Scientist: The target is a DUF4221 domain-containing protein from Cyclobacteriaceae, and the binder is an 85-residue minibinder.

The target sequence is: MQTEKKLEASGVTLAFSIDDNTPNVSLGFSTFHGLLFNILWQRNEIQIYDIANRGLVKRLAFESEGNQGVGDLFGIHVHSLDSIFLFGQSAPIIYLTDTSGIVKQRLRYVAPEGYSTAFVHPSYFLSPPIITGDELLVKTHVNGNYREFTNELLSESHMVYAINLTNGNVRFVNHRYPNDYLADGLKHFEPSMAKGKDKIVYSLFGDHRVFYASSFEEELKSKYAGSQYLDARLKLFPSGGERLETMQYMNTSSRYDNLVYDPYRNLYYRFAYPTLDITDLNEIQRLRTSPGPFVIMVLDDELNVLGETFFEAGRYMPNNFFIHEDGLYVSINHPDNPENDEDMFKFELLKVIEK

The starting binder is: MEEKLEKVYELIDDLEVDPEEVLRVFNYAYGRMSPKDTLEDVLEYILGDVPDVDVDEIVEDVADELNDGEIYEFIAKVVRHIFDR

Folding the sequences together gives this model.
């Protein structure tokens, strides 16, 4: 018999003072050994905060263009303080730096045909790059009009490719989209990926299952991990949908987003959004910056759902969070939160509670 | 791309636009939508209420010449321009 575990708000808050040029809703956070990394996109800069002292300790500024440029920083991977990978959006080059901010290497590669250059989502569909041996494993982004994908075409598409860190050679691994994902019709297919202790796990927007394997060389298996707060039948992408209908689908349907691994507790958190009965286009558009209610599911290391918690709209920014030894800190800088403070990153600690 | 960027800059330069909100629109759309749809979403937020501007026409013109990575570069330059003006 499994003990129920779920995340509960603790009432404990943590705040970091930020300067006038730093938005209090981050592009996305990452952590390494008690440090919180924030990308300040408009200045192409990485800010490093000490979590214990709640203070900014360093700024790493990069040129986006020119012979010293690193492109626009949407995502980074902090492998160690001596190895920080920078991902630009427009060129097939990955840059290596450290906490000095000096670019040490420029890894040139060729994006595979049919896929875009590598980048890292900073806060949604999180898929941190994984270093295995001399390879960097990155999530793919399939080119083309996704409204025209068929189940056959998607099932042949890869979710990950590997870039050799020495020579830039690219190869695919054995992780393709599920062969039945579009069997009933079109759905958004951006995955979230997490590396746990002994497996790689994927969560897809339009599927209650999670997919996993013990290595990138093994084929994926599936396991049901659906939320009780979501519709049992997930909606299909609207036929002939234009941008605004796509936004309605993305913002109001039952769906999944982030799957993340918590190494301190050996648990996974799966973020989900319930169906909203909203048809007013202005309200739908507002949801892209003022998120509605959401769910966080807790999965054990065998991907059993241990419990889940519903969070009302108006307090949390579910895509602004970090995992810590104390628990999961989630931003409370929601635009509708009366406690929102534009001069601070404010977080509330969510703790795993056994029931 | 420079000529198309300059045309867009001229349309934007006299507008009251909150740079942080534009970045939030871009951040939302990036990866959730195609690059072309992301461009449209950003430009509709900035220019959608400007009379005599056809955002769809601008988006089609840009997308006809630029690949996906170049579309993201175009968007990034527009957003940086708003912060820098």

What is the site like?

Colleague: It is mostly loops and helices, where the target offers aromatic Trp41, Phe74 and Tyr124, polar Gln89, and positively charged Arg243 and Arg288. All structures and binding outcomes here are computed, and none has been measured. Each step is compared with the reference, the best design so far.

Scientist: The first substitution is V79I, in binder helix 5, where valine rests against target Trp41. How does it change binding?

Colleague: It leaves predicted binding about as is, so valine stays. Isoleucine meets the same tryptophan, and its extra carbon apparently adds little.

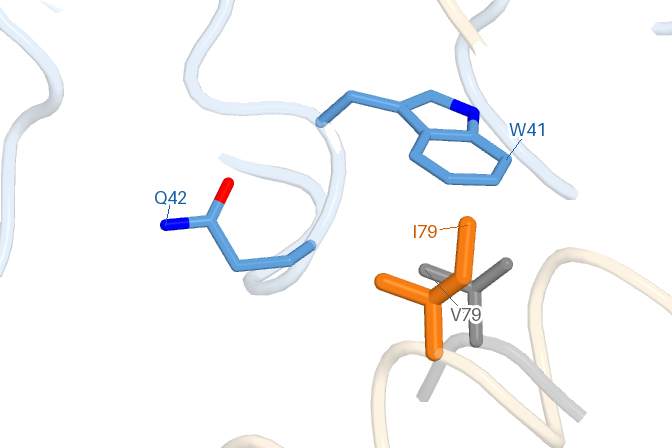
V79I beside target Trp41 and Gln42, with the old side chain gray, the new one orange and target residues blue. The close-ups each come from a single predicted structure, whose polar contacts are dashed; the text follows the consensus of the predictions, so the two can differ.

Scientist: Binder Asp41, in helix 3, forms salt bridges with target Arg243 and Arg288. Is D41L better, worse or a tie?

Colleague: Better, by prediction, and it becomes the reference. Leucine lies against target Arg288, while binder Asn27 gains a hydrogen bond to target Trp41. Arginine has a hydrocarbon stem, and covering it may be worth more than salt bridges that compete with water.

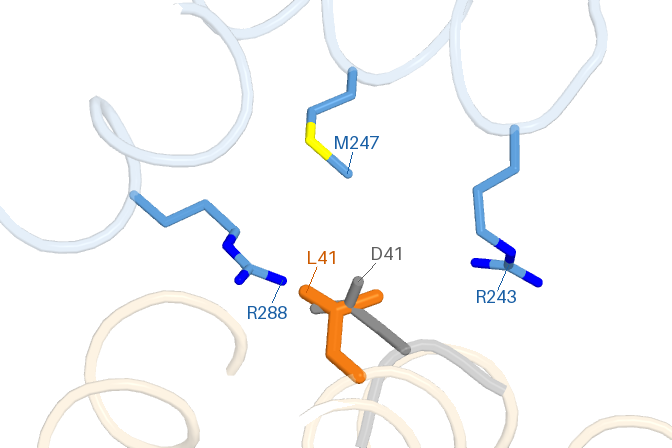
D41L with target Arg243, Met247 and Arg288.

Scientist: Binder Asn27, in helix 2, touches target Leu27 and hydrogen-bonds to Trp41 and the Val25 backbone. Binder Glu44, in helix 3, has no lasting contact. Does N27F+E44Y make the binder stickier?

Colleague: No, it is modelled as less sticky. Phenylalanine contacts target Leu27, Trp41, Phe74 and Pro122, and tyrosine reaches Arg243. Losing asparagine's hydrogen bonds may outweigh that packing, though this pair cannot assign blame.

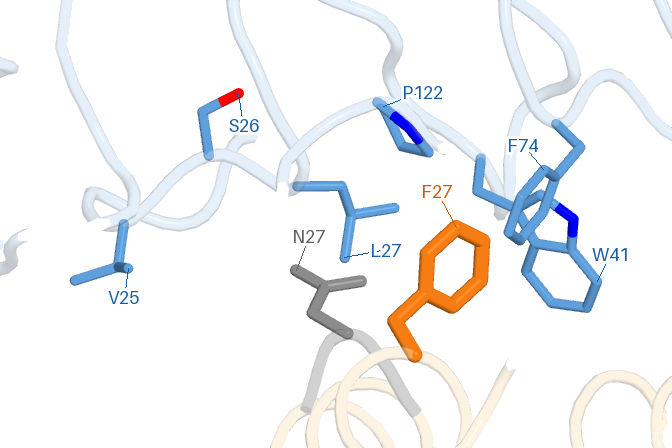
N27F among target Val25, Leu27, Trp41, Phe74 and Pro122.

Scientist: Binder Tyr28, in helix 2, hydrogen-bonds to target Asn251 and leans on Arg288. Binder Phe83, in helix 5, touches target Gln42. Would Y28Q+F83Y bind better or worse?

Colleague: Worse than the reference, as computed. Glutamine keeps both partners and the new tyrosine adds target Trp41, but the binder shifts and its Asn27 loses the bond to that tryptophan. Either substitution could be responsible.

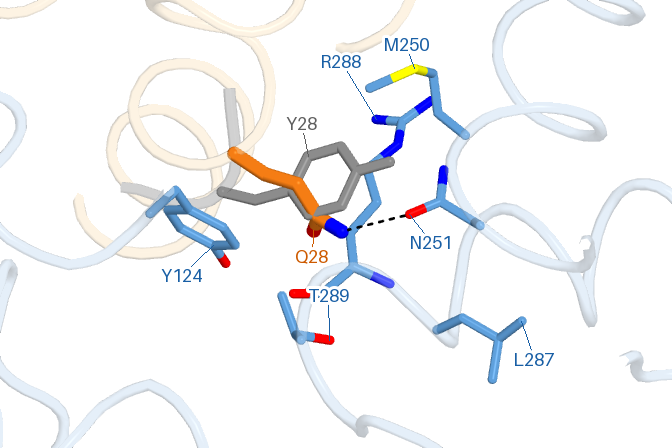
Y28Q near target Tyr124, Asn251 and Arg288.

Scientist: Is E44Y alone deleterious, replacing that binder glutamate with no steady partner?

Colleague: Yes, it is predicted to be deleterious. Tyrosine again meets target Arg243, but elsewhere binder Leu23 leaves target Pro23, and binder Asn27 loses its bond to target Trp41. The added contact may come at the expense of the fit along helix 2.

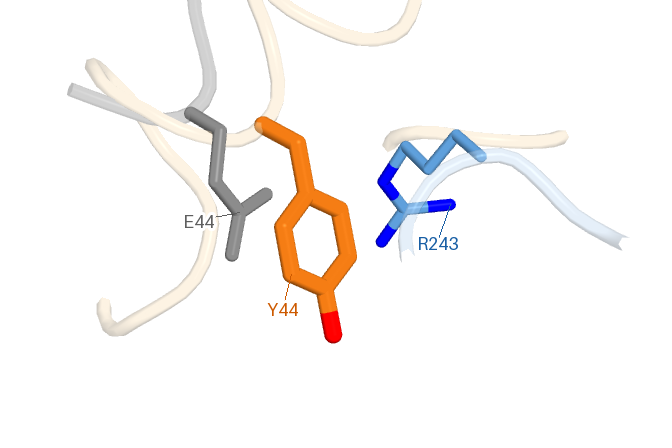
E44Y with target Arg243.

Scientist: N27H+Y72K changes the binder's hydrogen-bonding Asn27 and its Tyr72, which sits in helix 5 against target Phe74, Gln89 and Phe119. What happens to binding?

Colleague: Predicted binding erodes sharply. Histidine keeps target Leu27 but neither hydrogen bond, and lysine only grazes Gln89. Losing both polar and aromatic contacts probably hurts, although their shares cannot be separated.

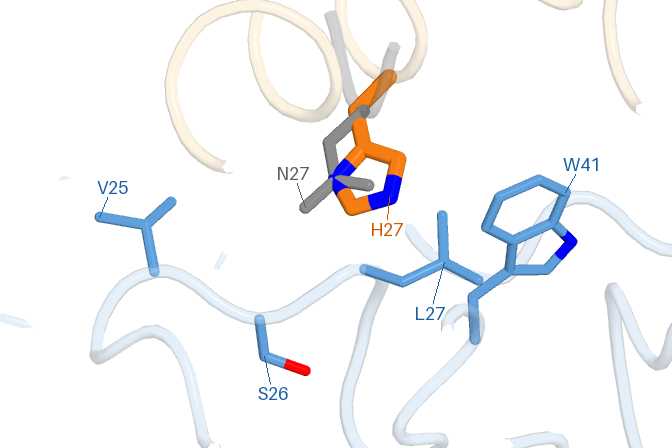
N27H with target Val25, Ser26, Leu27 and Trp41.

Scientist: Binder Phe26, in helix 2, nestles against target Trp41 and Phe74. How would you tag F26W: better, worse or tie?

Colleague: A computed tie, so phenylalanine stays. Tryptophan keeps both aromatic partners while nearby contacts rearrange. There seems to be room for a larger ring, but no reward.

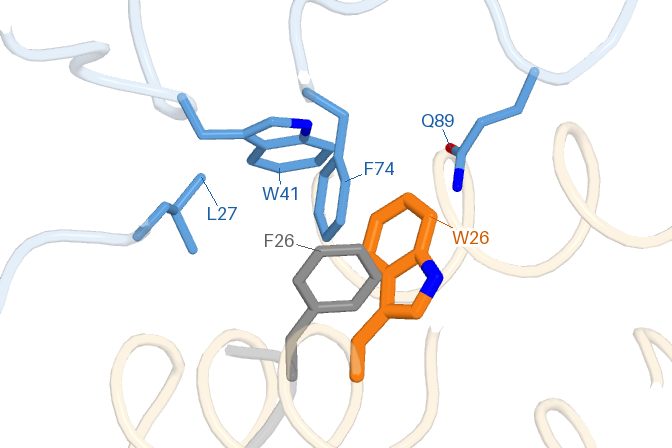
F26W among target Leu27, Trp41, Phe74 and Gln89.

Scientist: Y28R+R80T replaces the binder tyrosine touching target Asn251 and Arg288. It also replaces binder Arg80 in helix 5, which forms a salt bridge with target Asp72 and hydrogen-bonds to Asn44 and the backbones of Trp41 and Gln42. Is that stickier?

Colleague: Yes, stickier in the prediction, and both substitutions join D41L in the reference. Binder Arg28 lies against target Val25, Thr289 and Met317, hydrogen-bonds to the Thr289 backbone, and uses its own backbone to bond to Tyr124. Binder Thr80 merely brushes target Gln42, while binder Tyr30 regains a hydrogen bond to target Gln89. The new arginine's reach plausibly outweighs the losses at position 80, but this step alone cannot establish that.

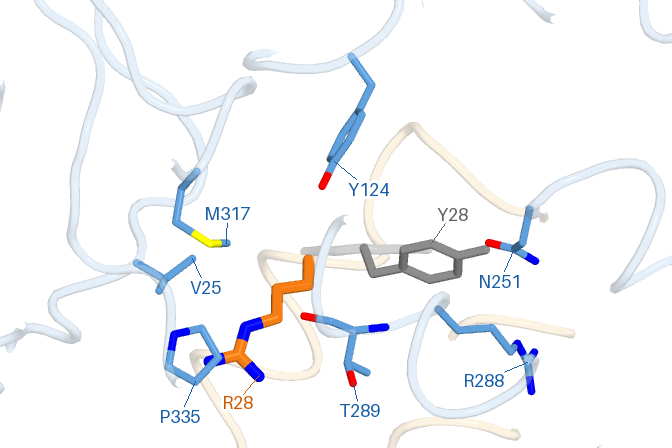
Y28R with target Val25, Tyr124, Asn251, Thr289 and Met317.

Scientist: Binder Asn27 now touches target Ser26 as well as Leu27, and keeps its bonds to Val25 and Trp41. Would N27F alone bind better or worse?

Colleague: Far worse than the reference, by prediction. The binder cannot be placed reliably, so there are no new contacts to read. A phenyl ring cannot replace an amide's hydrogen bonds and may be too bulky here.

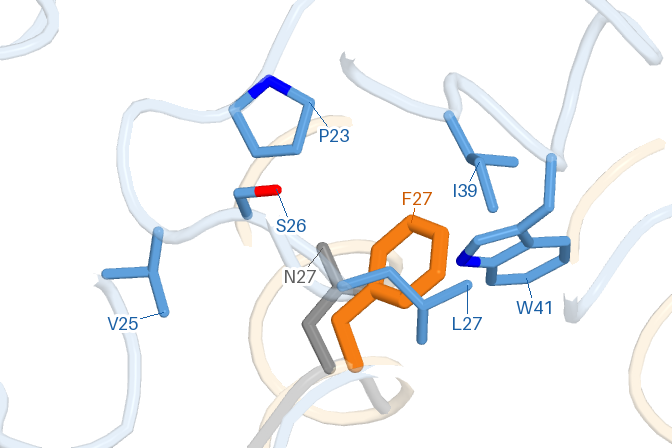
N27F laid onto the earlier design's pose, near target Val25, Ser26, Leu27 and Trp41.

Scientist: N27F+T80R replaces the same asparagine and restores arginine where binder Thr80 skims target Gln42. Is that deleterious?

Colleague: Yes, severely so in the prediction, and no dependable arrangement emerges. Arginine at binder position 80 does not rescue the variant, presumably because it cannot repair the fit at position 27.

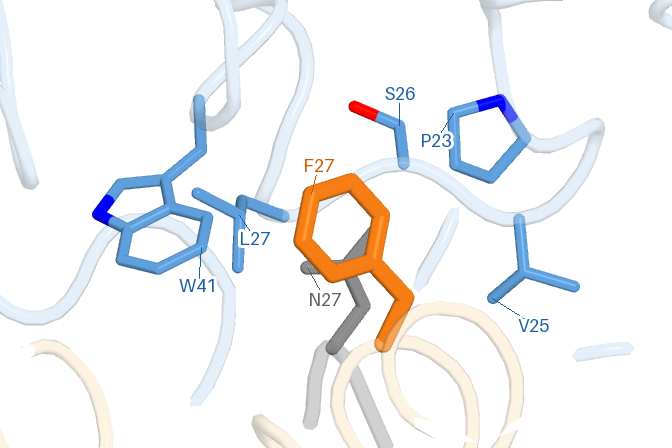
N27F beside target Pro23, Val25, Leu27 and Trp41.

Scientist: Binder Tyr30, in a loop, contacts target Leu27, Phe74 and Pro122 and hydrogen-bonds to Gln89. What does Y30F do to binding?

Colleague: It greatly erodes expected binding, leaving the binder's placement uncertain. Only the hydroxyl is removed, which suggests that it matters, perhaps through target Gln89. Still, the D41L step improves on the start while losing that bond, so the explanation may be incomplete.

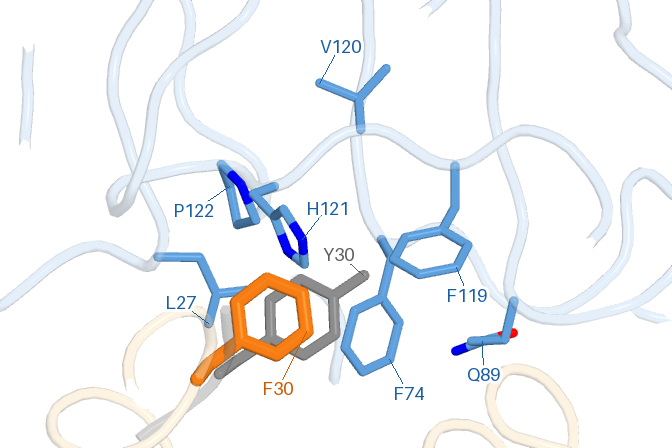
Y30F among target Leu27, Phe74, Gln89 and Pro122.

Scientist: Y30Q offers those same target neighbours a polar amide in place of tyrosine. Better, worse or tie?

Colleague: Far worse, as computed, again without a trustworthy pose. Glutamine can form hydrogen bonds, but probably lacks the reach and broad, flat surface that tyrosine supplies.

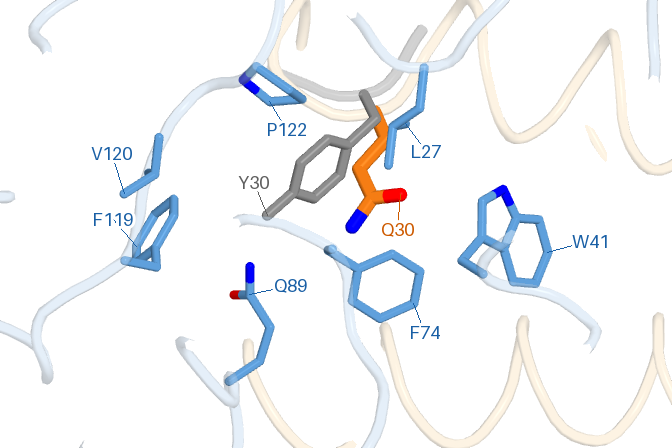
Y30Q laid onto the earlier design's pose, with target Leu27, Phe74, Gln89 and Pro122.

Scientist: E20M+Y30L changes that tyrosine along with binder Glu20, which touches target Pro23 from helix 2. Does it make the binder stickier?

Colleague: No, it is predicted to be much less sticky. Methionine spreads across target Asn21, Thr22 and Pro23. Leucine keeps target Leu27 and Pro122 but loses Phe74 and Gln89. Given the other substitutions at position 30, the missing tyrosine is the likelier cause, though methionine's own effect is unknown.

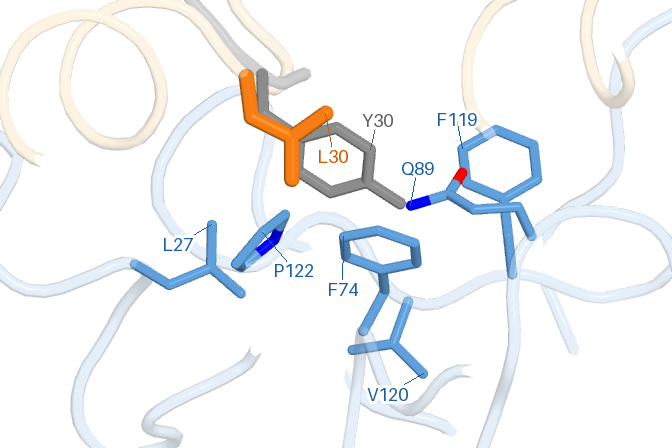
Y30L with target Leu27, Phe74, Gln89 and Pro122.

Scientist: Binder Arg28 engages target Val25, Tyr124, Thr289 and Met317. Would reverting it with R28Y, while keeping binder Thr80, bind better or worse?

Colleague: Far worse than the reference, as modelled. Tyrosine recovers its hydrogen bond to target Asn251 and rests on Tyr124 and Arg288, but the Thr289 and Met317 contacts disappear and the binder shifts. This isolates position 28 and supports arginine as the source of the earlier paired gain.

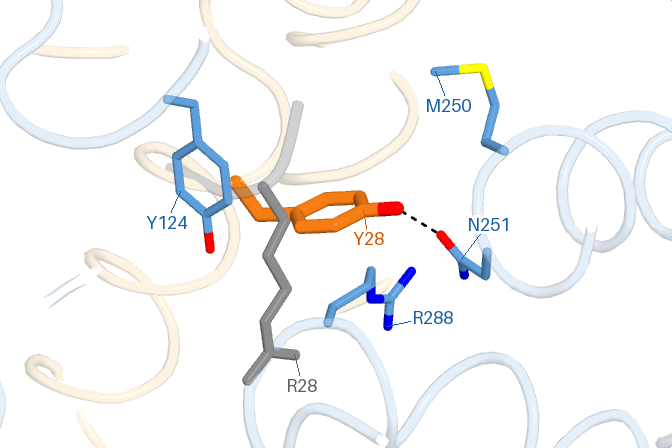
R28Y with the old binder laid onto the new pose, near target Tyr124, Met250, Asn251 and Arg288.

Scientist: N27F+R28Y replaces both binder neighbours, which bond to the target backbone at Val25 and Thr289. Is the combination deleterious?

Colleague: Yes, strongly deleterious by prediction, with no credible placement to inspect. Each substitution is damaging alone, and together they probably strip helix 2 of its polar anchors.

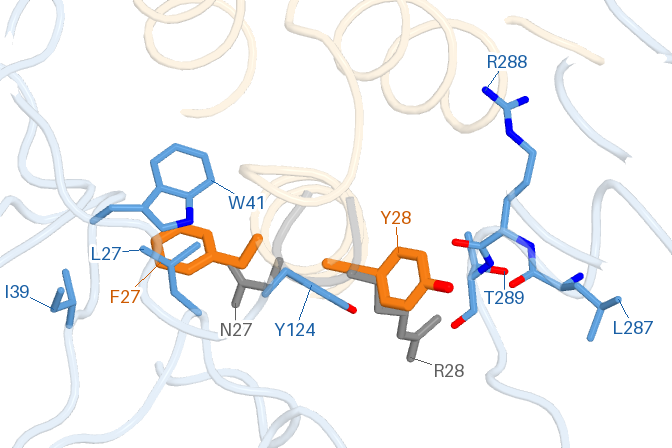
N27F+R28Y laid onto the earlier design's pose, with target Leu27, Trp41, Tyr124, Arg288 and Thr289.

Scientist: Binder Glu44 still has no stable target contact. How does E44Y change binding in this reference?

Colleague: It erodes predicted binding heavily. The direction matches the earlier E44Y step, but now no pose is reliable, so contacts do not explain the larger loss.

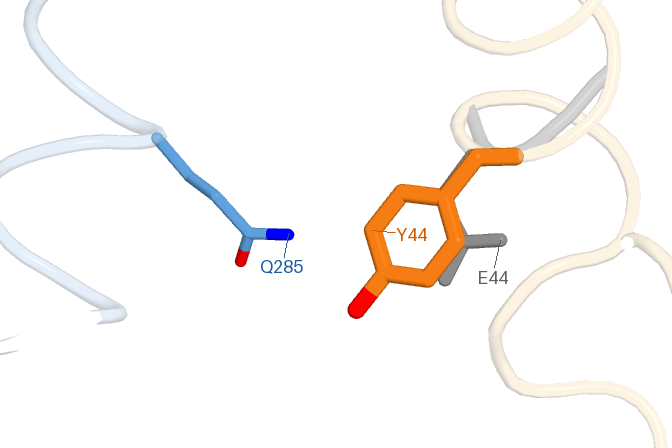
E44Y laid onto the earlier design's pose, beside target Gln285.

Scientist: Which design is best overall?

Colleague: The one carrying D41L+Y28R+R80T. It is predicted to bind far better than the start, and its interface is modelled with confidence.

Its sequence is: MEEKLEKVYELIDDLEVDPEEVLRVFNRAYGRMSPKDTLELVLEYILGDVPDVDVDEIVEDVADELNDGEIYEFIAKVVTHIFDR

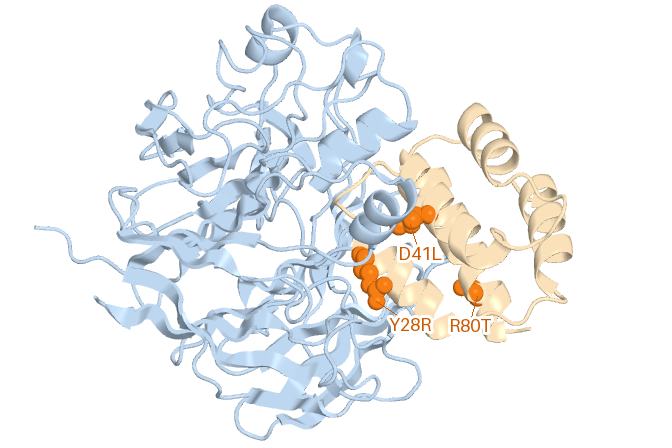
The whole final complex, with the target pale blue, the binder pale orange and the side chains changed by D41L+Y28R+R80T as orange spheres.

Scientist: So what does this target want from a binder?

Colleague: The predictions favor an interface built on binder helix 2 and the following loop. Position 27 suits a small amide, asparagine, bonding to target Trp41 and the Val25 backbone. Position 28 suits arginine, long enough to reach target Thr289 and Met317. Position 30 suits tyrosine, with a ring for target Leu27, Phe74 and Pro122 and a hydroxyl for Gln89. In binder helix 3, position 41 does better with leucine than aspartate, despite the target arginines nearby.

Either phenylalanine or tryptophan serves at binder position 26, and valine or isoleucine at 79, while position 80 can do without arginine when Arg28 is present. Binder Tyr72, against target Phe74 and Gln89, seems worth keeping, though that evidence comes from a paired substitution. The predictions disfavor rings at position 27, a return to tyrosine at 28, replacing Tyr30 with a side chain that is only greasy or only polar, and tyrosine at 44, even where it adds a contact.